The target was a helix-turn-helix transcriptional regulator from Micrococcaceae, possibly a single domain of that protein.

Target sequence: MNQQSPRLWTPSDVEAFLGLSRDQVKRLRTSGDGPPFVKIGREVRYVPAKVQAWCLERQQASTKAAAR

Starting nanobody, numbered sequentially along the chain: EVQLLESGGGLVQPGGSLRLSCAASGRTSSRYLMGWFRQAPGKGREFVATIFWSPSITYYGDSVKGRFTISRDNSKNTAYLQMNSLRAEDTAVYYCAAPRVVVDSSGRAELESYWGQGTQVTVSS

Structure prediction before any mutation:
């Protein structure tokens, strides 16, 4: 069974995935409070699975706060 | 404000099936996550399943893997939870959640979640 390796996401892919503007995603990188990213040369890239895990972890944390 | 309308709960025998629906309406209905959580009496909320919009990817809690399937209908802005092979321990109030990411001016990310009022699922002989 052949599977293609998932491509890395660009900042634009993260913008679309999270429903955020370019400036908001940039602020997440600058603050360090956003999804993990890497730099390959001068370019920012994201591992899709890590962006998804970042969302799930925050969803579960928000659930604990709402349950109070 | 986002409003979530849950339906499909009820009484079912062990081994049976139910399909829950969650229709989202309001200003944030275009968010990329929809999910299900449940709460049994005397317990905290337990993660059941979540579905991402784009790409469409699903995750399940360990206790429901292989028995439950989450799906969505983008044209209706509705998520579904197909629950098969139900067991007594699945008895709970099931809550739909619709989170969104918000970013403040300092760059802090928060996940603001909207919740339905819940639908009771009871699995009993």
């Amino acid at each position: 069974m052949n599977q293609q390796s998932p491509r890395l996401w660009t900042p634009s892919d993260v913008e679309a995935f999270l429903g955020l503007s370019r400036d908001q995603v940039k602020r997440l990188r600058t603050s360090g409070d956003g999804p993990p990213f890497v730099k390959i040369g001068r370019e920012v890239r994201y591992v899709p699975a890590k962006v998804q895990a970042w969302c799930l972890e925050r969803q579960q944390a928000s659930t604990k706060a709402a349950a109070r | 404000e986002v409003q979530l309308l849950e339906s499909g709960g009820g009484l079912v025998q062990p081994g049976g099936s139910l399909r829950l629906s969650c229709a989202a309406s309001g200003r944030t209905s275009s968010r990329y996550l929809m999910g299900w959580f449940r709460q049994a009496p005397g317990k905290g909320r337990e993660f059941v399943a979540t579905i991402f919009w784009s790409p469409s990817i699903t995750y399940y809690g360990d206790s429901v893997k292989g028995r439950f399937t989450i799906s969505r209908d983008n044209s209706k802005n509705t998520a579904y939870l197909q629950m098969n092979s139900l067991r007594a321990e699945d008895t709970a109030v099931y809550y739909c959640a619709a989170p969104r990411v918000v970013v403040d001016s300092s760059g802090r990310a928060e996940l603001e979640s909207y919740w339905g009022q819940g639908t009771q699922v009871t699995v009993s002989s």

All structures and binding effects described here were predicted by computation, not measured in a laboratory.

## Variant 1: Arg31Val and Ala109Lys

The binder's Arg31, in CDR1, only grazed the target's Gly19. Ala109, in CDR3, made backbone hydrogen bonds to the target's Asp33 and Arg58 and rested against Trp54. With valine and lysine in their places, computed binding went down.

No reliable pose emerged, so the new contacts were unknown. A long, positive lysine may have been awkward beside the target's Arg58, although the two mutations could not be separated.

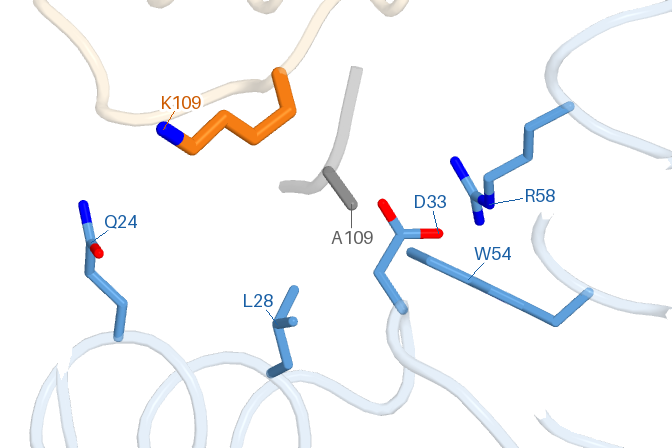
Ala109Lys laid onto the parent's pose near target Asp33, Trp54 and Arg58, with the old side chain gray, the new one orange and target residues blue. The close-ups each come from a single predicted structure, whose polar contacts are dashed; the text goes by what most predictions agree on, which may be fewer bonds.

## Variant 2: Val101Ala and Asp104Asn

Both mutations fell in CDR3, where Val101 packed against the target's Trp54 and Asp104 brushed its Arg27. The modelled interaction got weaker, and the binder could not be placed with confidence. Alanine offers an indole ring less nonpolar surface than valine does, and asparagine gives up a negative charge near an arginine. Either loss could have mattered.

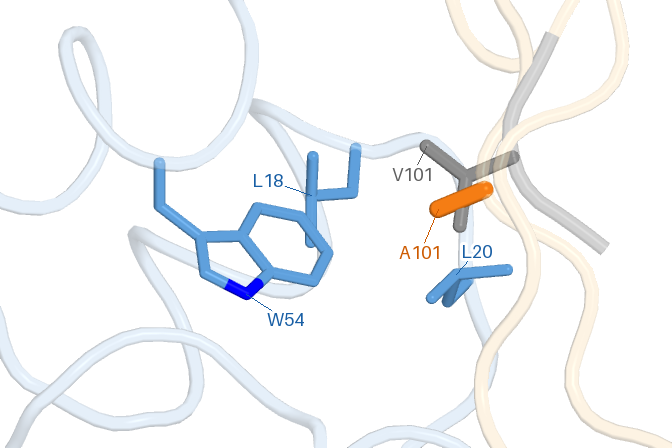
Val101Ala with target Leu18, Leu20 and Trp54.

## Variant 3: Ala109Thr and Leu111Tyr

This variant enlarged both Ala109, beside the target's Trp54, and Leu111, a CDR3 residue that lay against the target's Arg58 and Gln59 and made a backbone hydrogen bond to Ser62. Computed binding fell, leaving no dependable pose. Added bulk may have disturbed a stretch of loop whose backbone needed to approach the target closely.

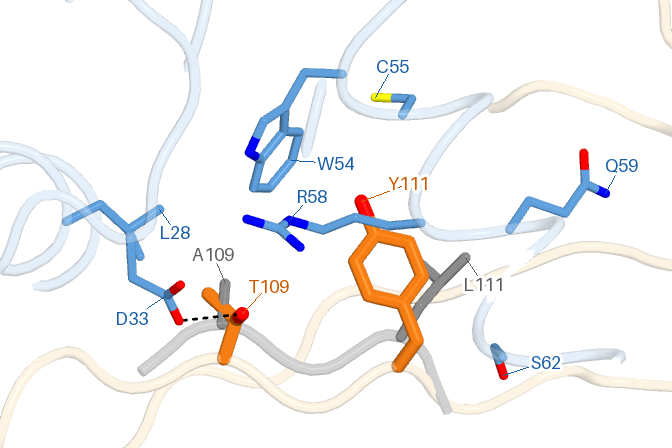
Ala109Thr and Leu111Tyr with target Asp33, Trp54, Arg58, Gln59 and Ser62.

## Variant 4: Tyr59Val and Asp104Ser

The binder's Tyr59, in CDR2, leaned on the target's Leu56, while Asp104 had only its marginal contact with Arg27. Computed binding stayed about level, and the parent sequence was kept.

Val59 still reached Leu56, and Ser104 still skimmed Arg27. A smaller hydrophobic group apparently sufficed at 59. The charge at 104 also seemed dispensable, which made Val101Ala the likelier cause of the loss in variant 2.

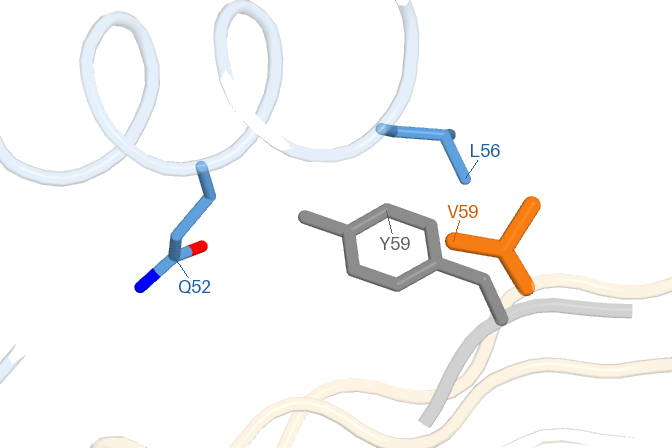
Tyr59Val with target Gln52 and Leu56.

## Variant 5: Pro99Ile and Gly107Arg

In CDR3, Pro99 made scant contact with the target's Gln59, and the backbone of Gly107 was hydrogen-bonded to the target's Ser31. Replacing them weakened the modelled interaction, and the pose became uncertain. Glycine permits backbone angles that other residues adopt poorly, so the loop may have been strained. The new arginine could also have been repelled by the target's nearby Arg27.

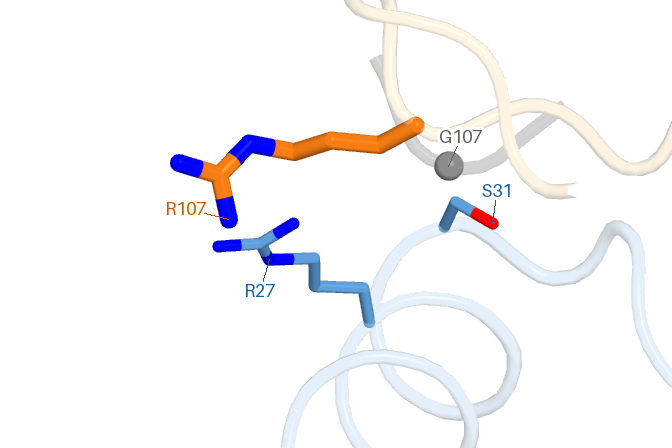
Gly107Arg with target Arg27 and Ser31.

## Variant 6: Thr50Tyr and Ala109Lys

Thr50, in CDR2, sat against the target's Leu56. Its mutation to tyrosine was paired with lysine at 109, where alanine touched the target's Asp33, Trp54 and Arg58. Computed binding dropped, with no trustworthy structure to inspect. The shared lysine was a plausible link to variant 1, though a tyrosine ring might also have crowded Leu56.

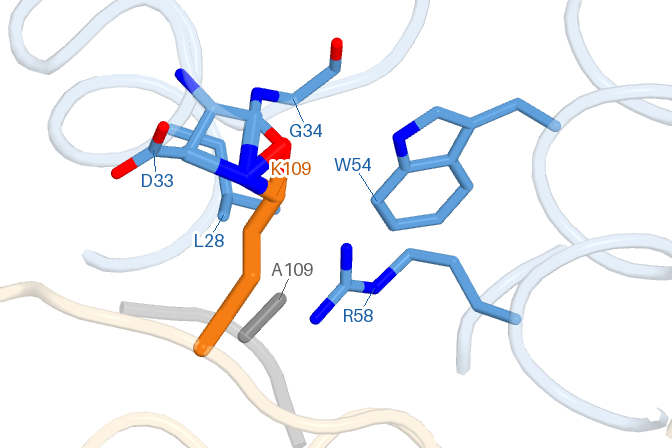
Ala109Lys with target Leu28, Asp33, Trp54 and Arg58.

## Variant 7: Ser54Phe and Ala109Tyr

Aromatic rings replaced the binder's Ser54, a CDR2 residue just within reach of the target's Phe17, and Ala109, which lay on the target's Trp54. The result was a weaker modelled interaction and an unresolved pose. Tyrosine may have been too large for the alanine's site, but the effect of Phe54 alone was unknown.

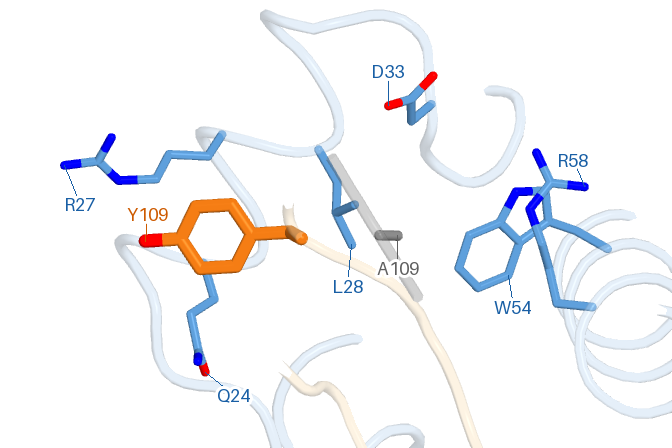
Ala109Tyr with target Leu28, Asp33, Trp54 and Arg58.

## Variant 8: Pro99Ser and Val101Ile

These CDR3 mutations removed the proline that grazed the target's Gln59 and lengthened the valine that packed against its Trp54. Computed binding went up, and the variant became the parent sequence.

Ile101 kept Trp54 and also reached the target's Arg58, while the binder's Leu111 lost its packing against that arginine. Ser99 remained only lightly in touch with Gln59. The extra carbon may have improved packing, or removing proline may have let the loop settle; the pairing left this open.

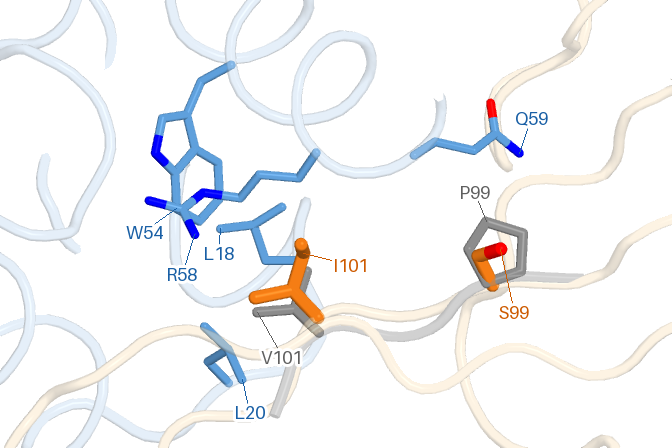
Val101Ile and Pro99Ser with target Trp54, Arg58 and Gln59.

## Variant 9: Val103Arg and Arg108Gly

Val103, in CDR3, nestled among the target's Leu20, Gln24 and Leu28, whereas the binder's Arg108 scarcely met Asp33. The modelled interaction got much weaker, and no credible pose was found. Forcing a large, charged side chain into a leucine-lined site was the likelier problem. Glycine at 108 could also have loosened the loop or removed an attraction to Asp33.

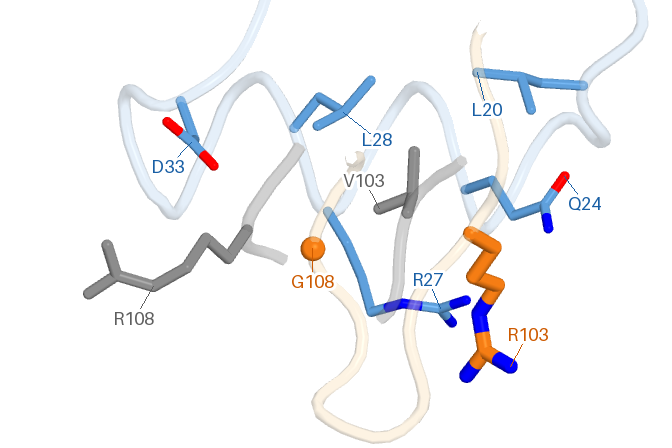
Val103Arg and Arg108Gly with target Leu20, Gln24, Leu28 and Asp33.

## Variant 10: Gly107Phe and Leu111Glu

In the parent sequence, Gly107 bonded through its backbone to the target's Ser31, and Leu111 packed against the target's Gln59 and Ser62. The two mutations lowered computed binding.

Phe107 retained the backbone bond and added packing against Arg27. Glu111 still lay on Gln59 and formed a hydrogen bond to Ser62. These contacts did not explain the decline, which may have reflected loop strain or the cost of partly burying a carboxylate.

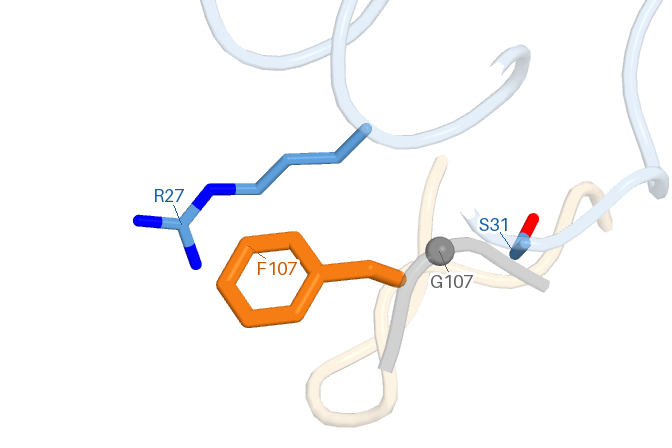
Gly107Phe with target Arg27 and Ser31.

## Variant 11: Ser105Thr and Ser113Asp

These CDR3 serines were peripheral, with Ser105 just touching the target's Arg27 and Ser113 its Ser62. The modelled interaction was essentially unchanged, so neither mutation was carried forward.

Thr105 stayed marginal, while Asp113 gained a hydrogen bond to Ser62. At the edge of an interface, such a bond probably does little more than replace one made with water.

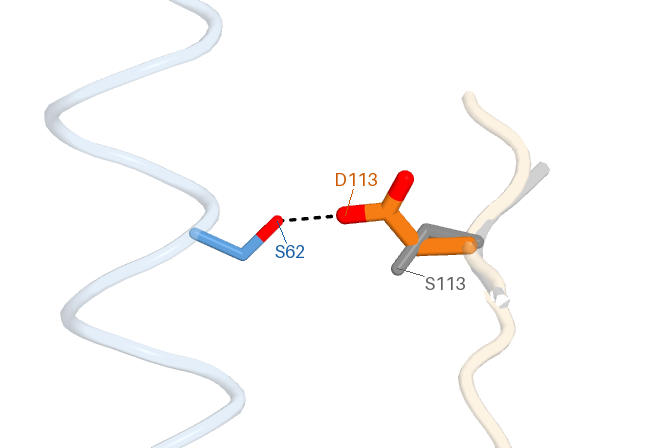
Ser113Asp with target Ser62.

## Variant 12: Arg31Trp and Leu111Tyr

In the parent sequence, the binder's Arg31 now donated a hydrogen bond to the backbone of the target's Ala16, and Leu111 lay against Gln59 and Ser62. With aromatic residues at both positions, computed binding decreased.

Trp31 found no stable partner, and the pose shifted. Tyr111 bonded to the backbone of the target's Asp33 and packed against Trp54 and Arg58. The binder's Tyr32 gained the target's Leu18 and Cys55, but its Ala109 lost Trp54 and its Trp115 lost Thr63. The tyrosine at 111 seemed to have won its contacts by displacing established ones.

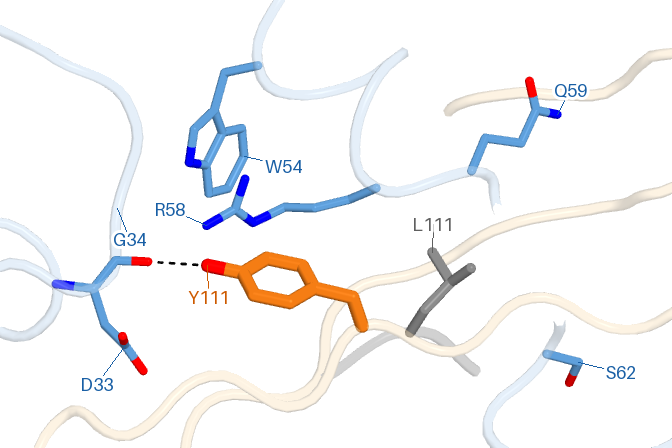
Leu111Tyr with target Asp33, Trp54, Arg58, Gln59 and Ser62.

## Variant 13: Ile57Ser and Ala109Lys

Ile57, in CDR2, packed against the target's Gln52, and Ala109 held its backbone bonds to Asp33 and Arg58 beside Trp54. The modelled interaction grew weaker.

Ser57 traded packing for a hydrogen bond to Gln52. Lys109 bonded to the backbone of Asp33 and lay against Asp33, Trp54 and Arg58, but the backbone bond to Arg58 was gone. The pose moved, and the binder's Leu111 regained Arg58. The lysine's charge sat close to that arginine, so repulsion may have added to the crowding.

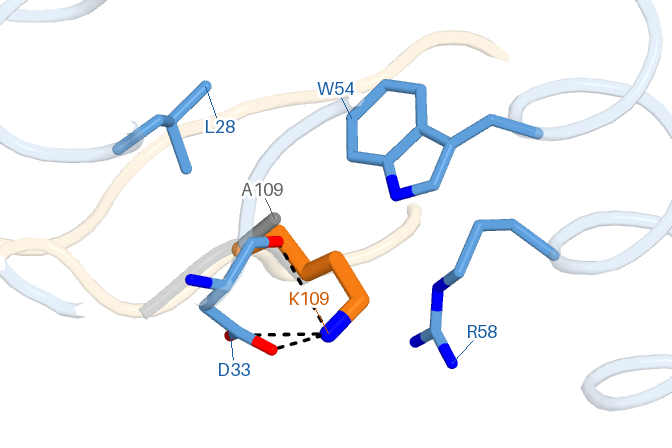
Ala109Lys with target Leu28, Asp33, Trp54 and Arg58.

## Variant 14: Arg31Tyr and Ile101Val

This variant replaced the arginine bonded to the target's Ala16 and restored valine at 101, where isoleucine touched the target's Trp54 and Arg58. Computed binding hardly moved, and the parent sequence stayed in place.

Tyr31 made no lasting contact, Val101 kept only Trp54, and the binder's Tyr32 picked up the target's Leu18. Unless that gain masked a loss, neither the arginine's bond nor the isoleucine's extra reach was essential. This hinted that Pro99Ser had contributed in variant 8.

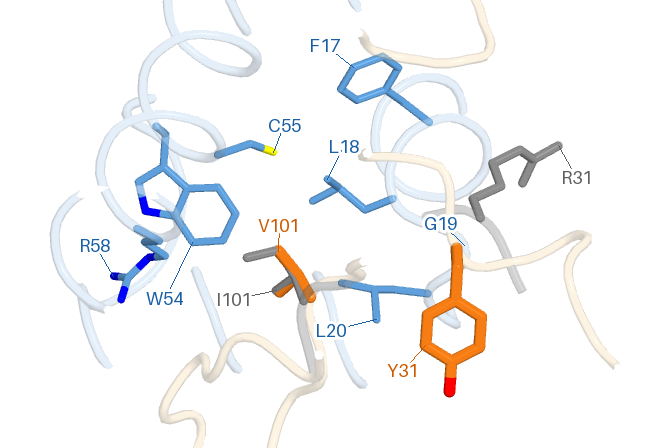
Ile101Val and Arg31Tyr with target Leu18, Gly19, Trp54 and Arg58.

## Variant 15: Tyr59Asp and Ala109Ile

The binder's Tyr59 covered the target's Leu56 and, in this parent, hydrogen-bonded to Gln52. Ala109 was still bonded to the target's Asp33 and Arg58. Down went computed binding when aspartate and isoleucine replaced them.

Asp59 lost the bond and almost all contact with Leu56. Ile109 packed against Leu28, Asp33 and Trp54 but made neither backbone bond. The binder's Ser99 gained packing and a hydrogen bond with the target's Gln59, apparently too little to compensate. Since valine had been tolerated at 59, losing nonpolar cover there was a plausible cost, as was unseating the backbone at 109.

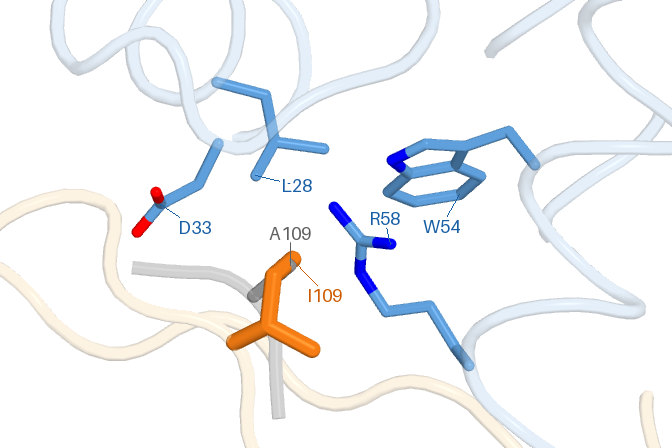
Ala109Ile with target Leu28, Asp33, Trp54 and Arg58.

## Variant 16: Leu33Tyr and Ser56Ile

Leu33, in CDR1, only just reached the target's Cys55 and Gln59, and Ser56, in CDR2, had no consistent target contact. The modelled interaction got much stronger, and this variant became the parent sequence.

Tyr33 packed against both residues and hydrogen-bonded to the backbone of Cys55. Elsewhere, the binder's Phe37 gained the target's Gln60, Pro55 gained Trp9, and Ser99 bonded to Gln59. The tyrosine probably filled a gap against the helix while anchoring its hydroxyl. Ile56 still had no steady partner, although an indirect effect on CDR2 could not be excluded.

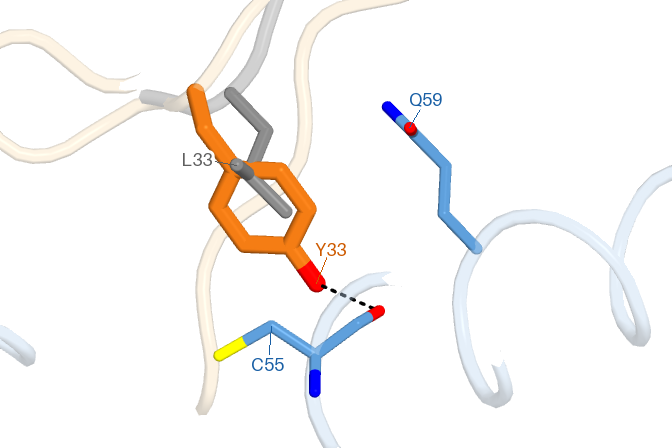
Leu33Tyr with target Cys55 and Gln59.

## Variant 17: Phe52Tyr and Ala109Val

The binder's Phe52, in CDR2, was surrounded by the target's Phe17, Gln52, Cys55 and Leu56. Ala109 remained against Trp54, bonded to Asp33 and Arg58. Computed binding fell steeply.

Tyr52 kept Phe17 and Cys55 but lost Gln52 and Leu56. Val109 packed against Asp33, Trp54 and Arg58, yet retained only the backbone bond to Asp33. Both sites seemed too snug for even a small enlargement, though the loss could not be divided between them.

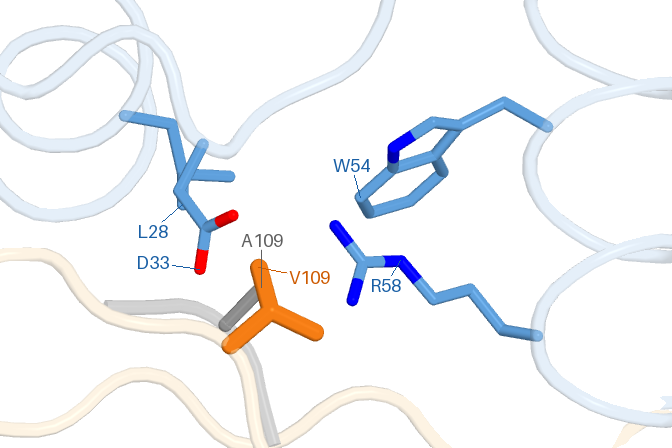
Ala109Val with target Leu28, Asp33, Trp54 and Arg58.

## What the predictions favored

The best design was variant 16, which carried Leu33Tyr, Ser56Ile, Pro99Ser and Val101Ile. Its interface was confidently modelled, and its computed binding was far stronger than that of the starting nanobody.

Final sequence: EVQLLESGGGLVQPGGSLRLSCAASGRTSSRYYMGWFRQAPGKGREFVATIFWSPIITYYGDSVKGRFTISRDNSKNTAYLQMNSLRAEDTAVYYCAASRIVVDSSGRAELESYWGQGTQVTVSS

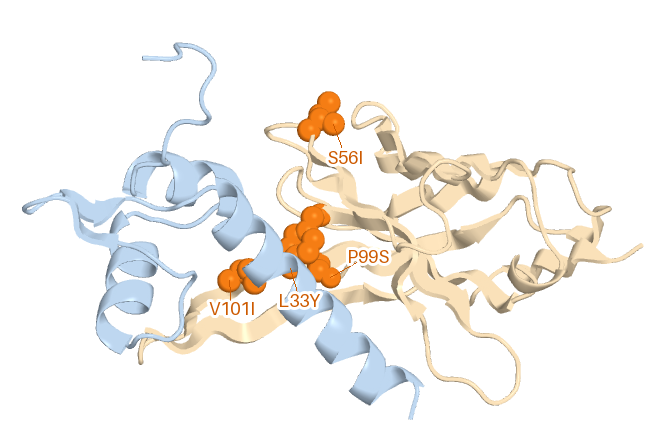
The final complex, with the target pale blue, the binder pale orange and side chains that differ from the start as orange spheres.

The predictions favored close packing along the target helix running from Gln52 to Thr63. On the binder, this meant tyrosine at 33 against Cys55 and Gln59, phenylalanine at 52 between the helix and Phe17, and nonpolar cover for Leu56 from position 59. Thr50 and Ser99 offered hydrogen bonds to Gln59, while the framework residues Phe37, Arg45, Phe47 and Trp115 covered Gln60 and Thr63.

In CDR3, the models favored compact hydrophobic residues: isoleucine or valine at 101 against the target's Trp54, valine at 103 between Leu20 and Leu28, and leucine at 111 along Arg58 and Gln59. Gly107 and Ala109 supplied backbone bonds to the target's Ser31, Asp33 and Arg58. Every variant that enlarged Ala109 had weaker computed binding, although each also carried another mutation.

With the same caveat about paired mutations, the predictions argued against added bulk at binder positions 52, 107, 109 and 111, against shrinking 101 to alanine, and against charge at 59, 103, 109 or 111. New contacts brought no predicted benefit when they lay at the rim or came at the expense of the backbone bonds that seated CDR3.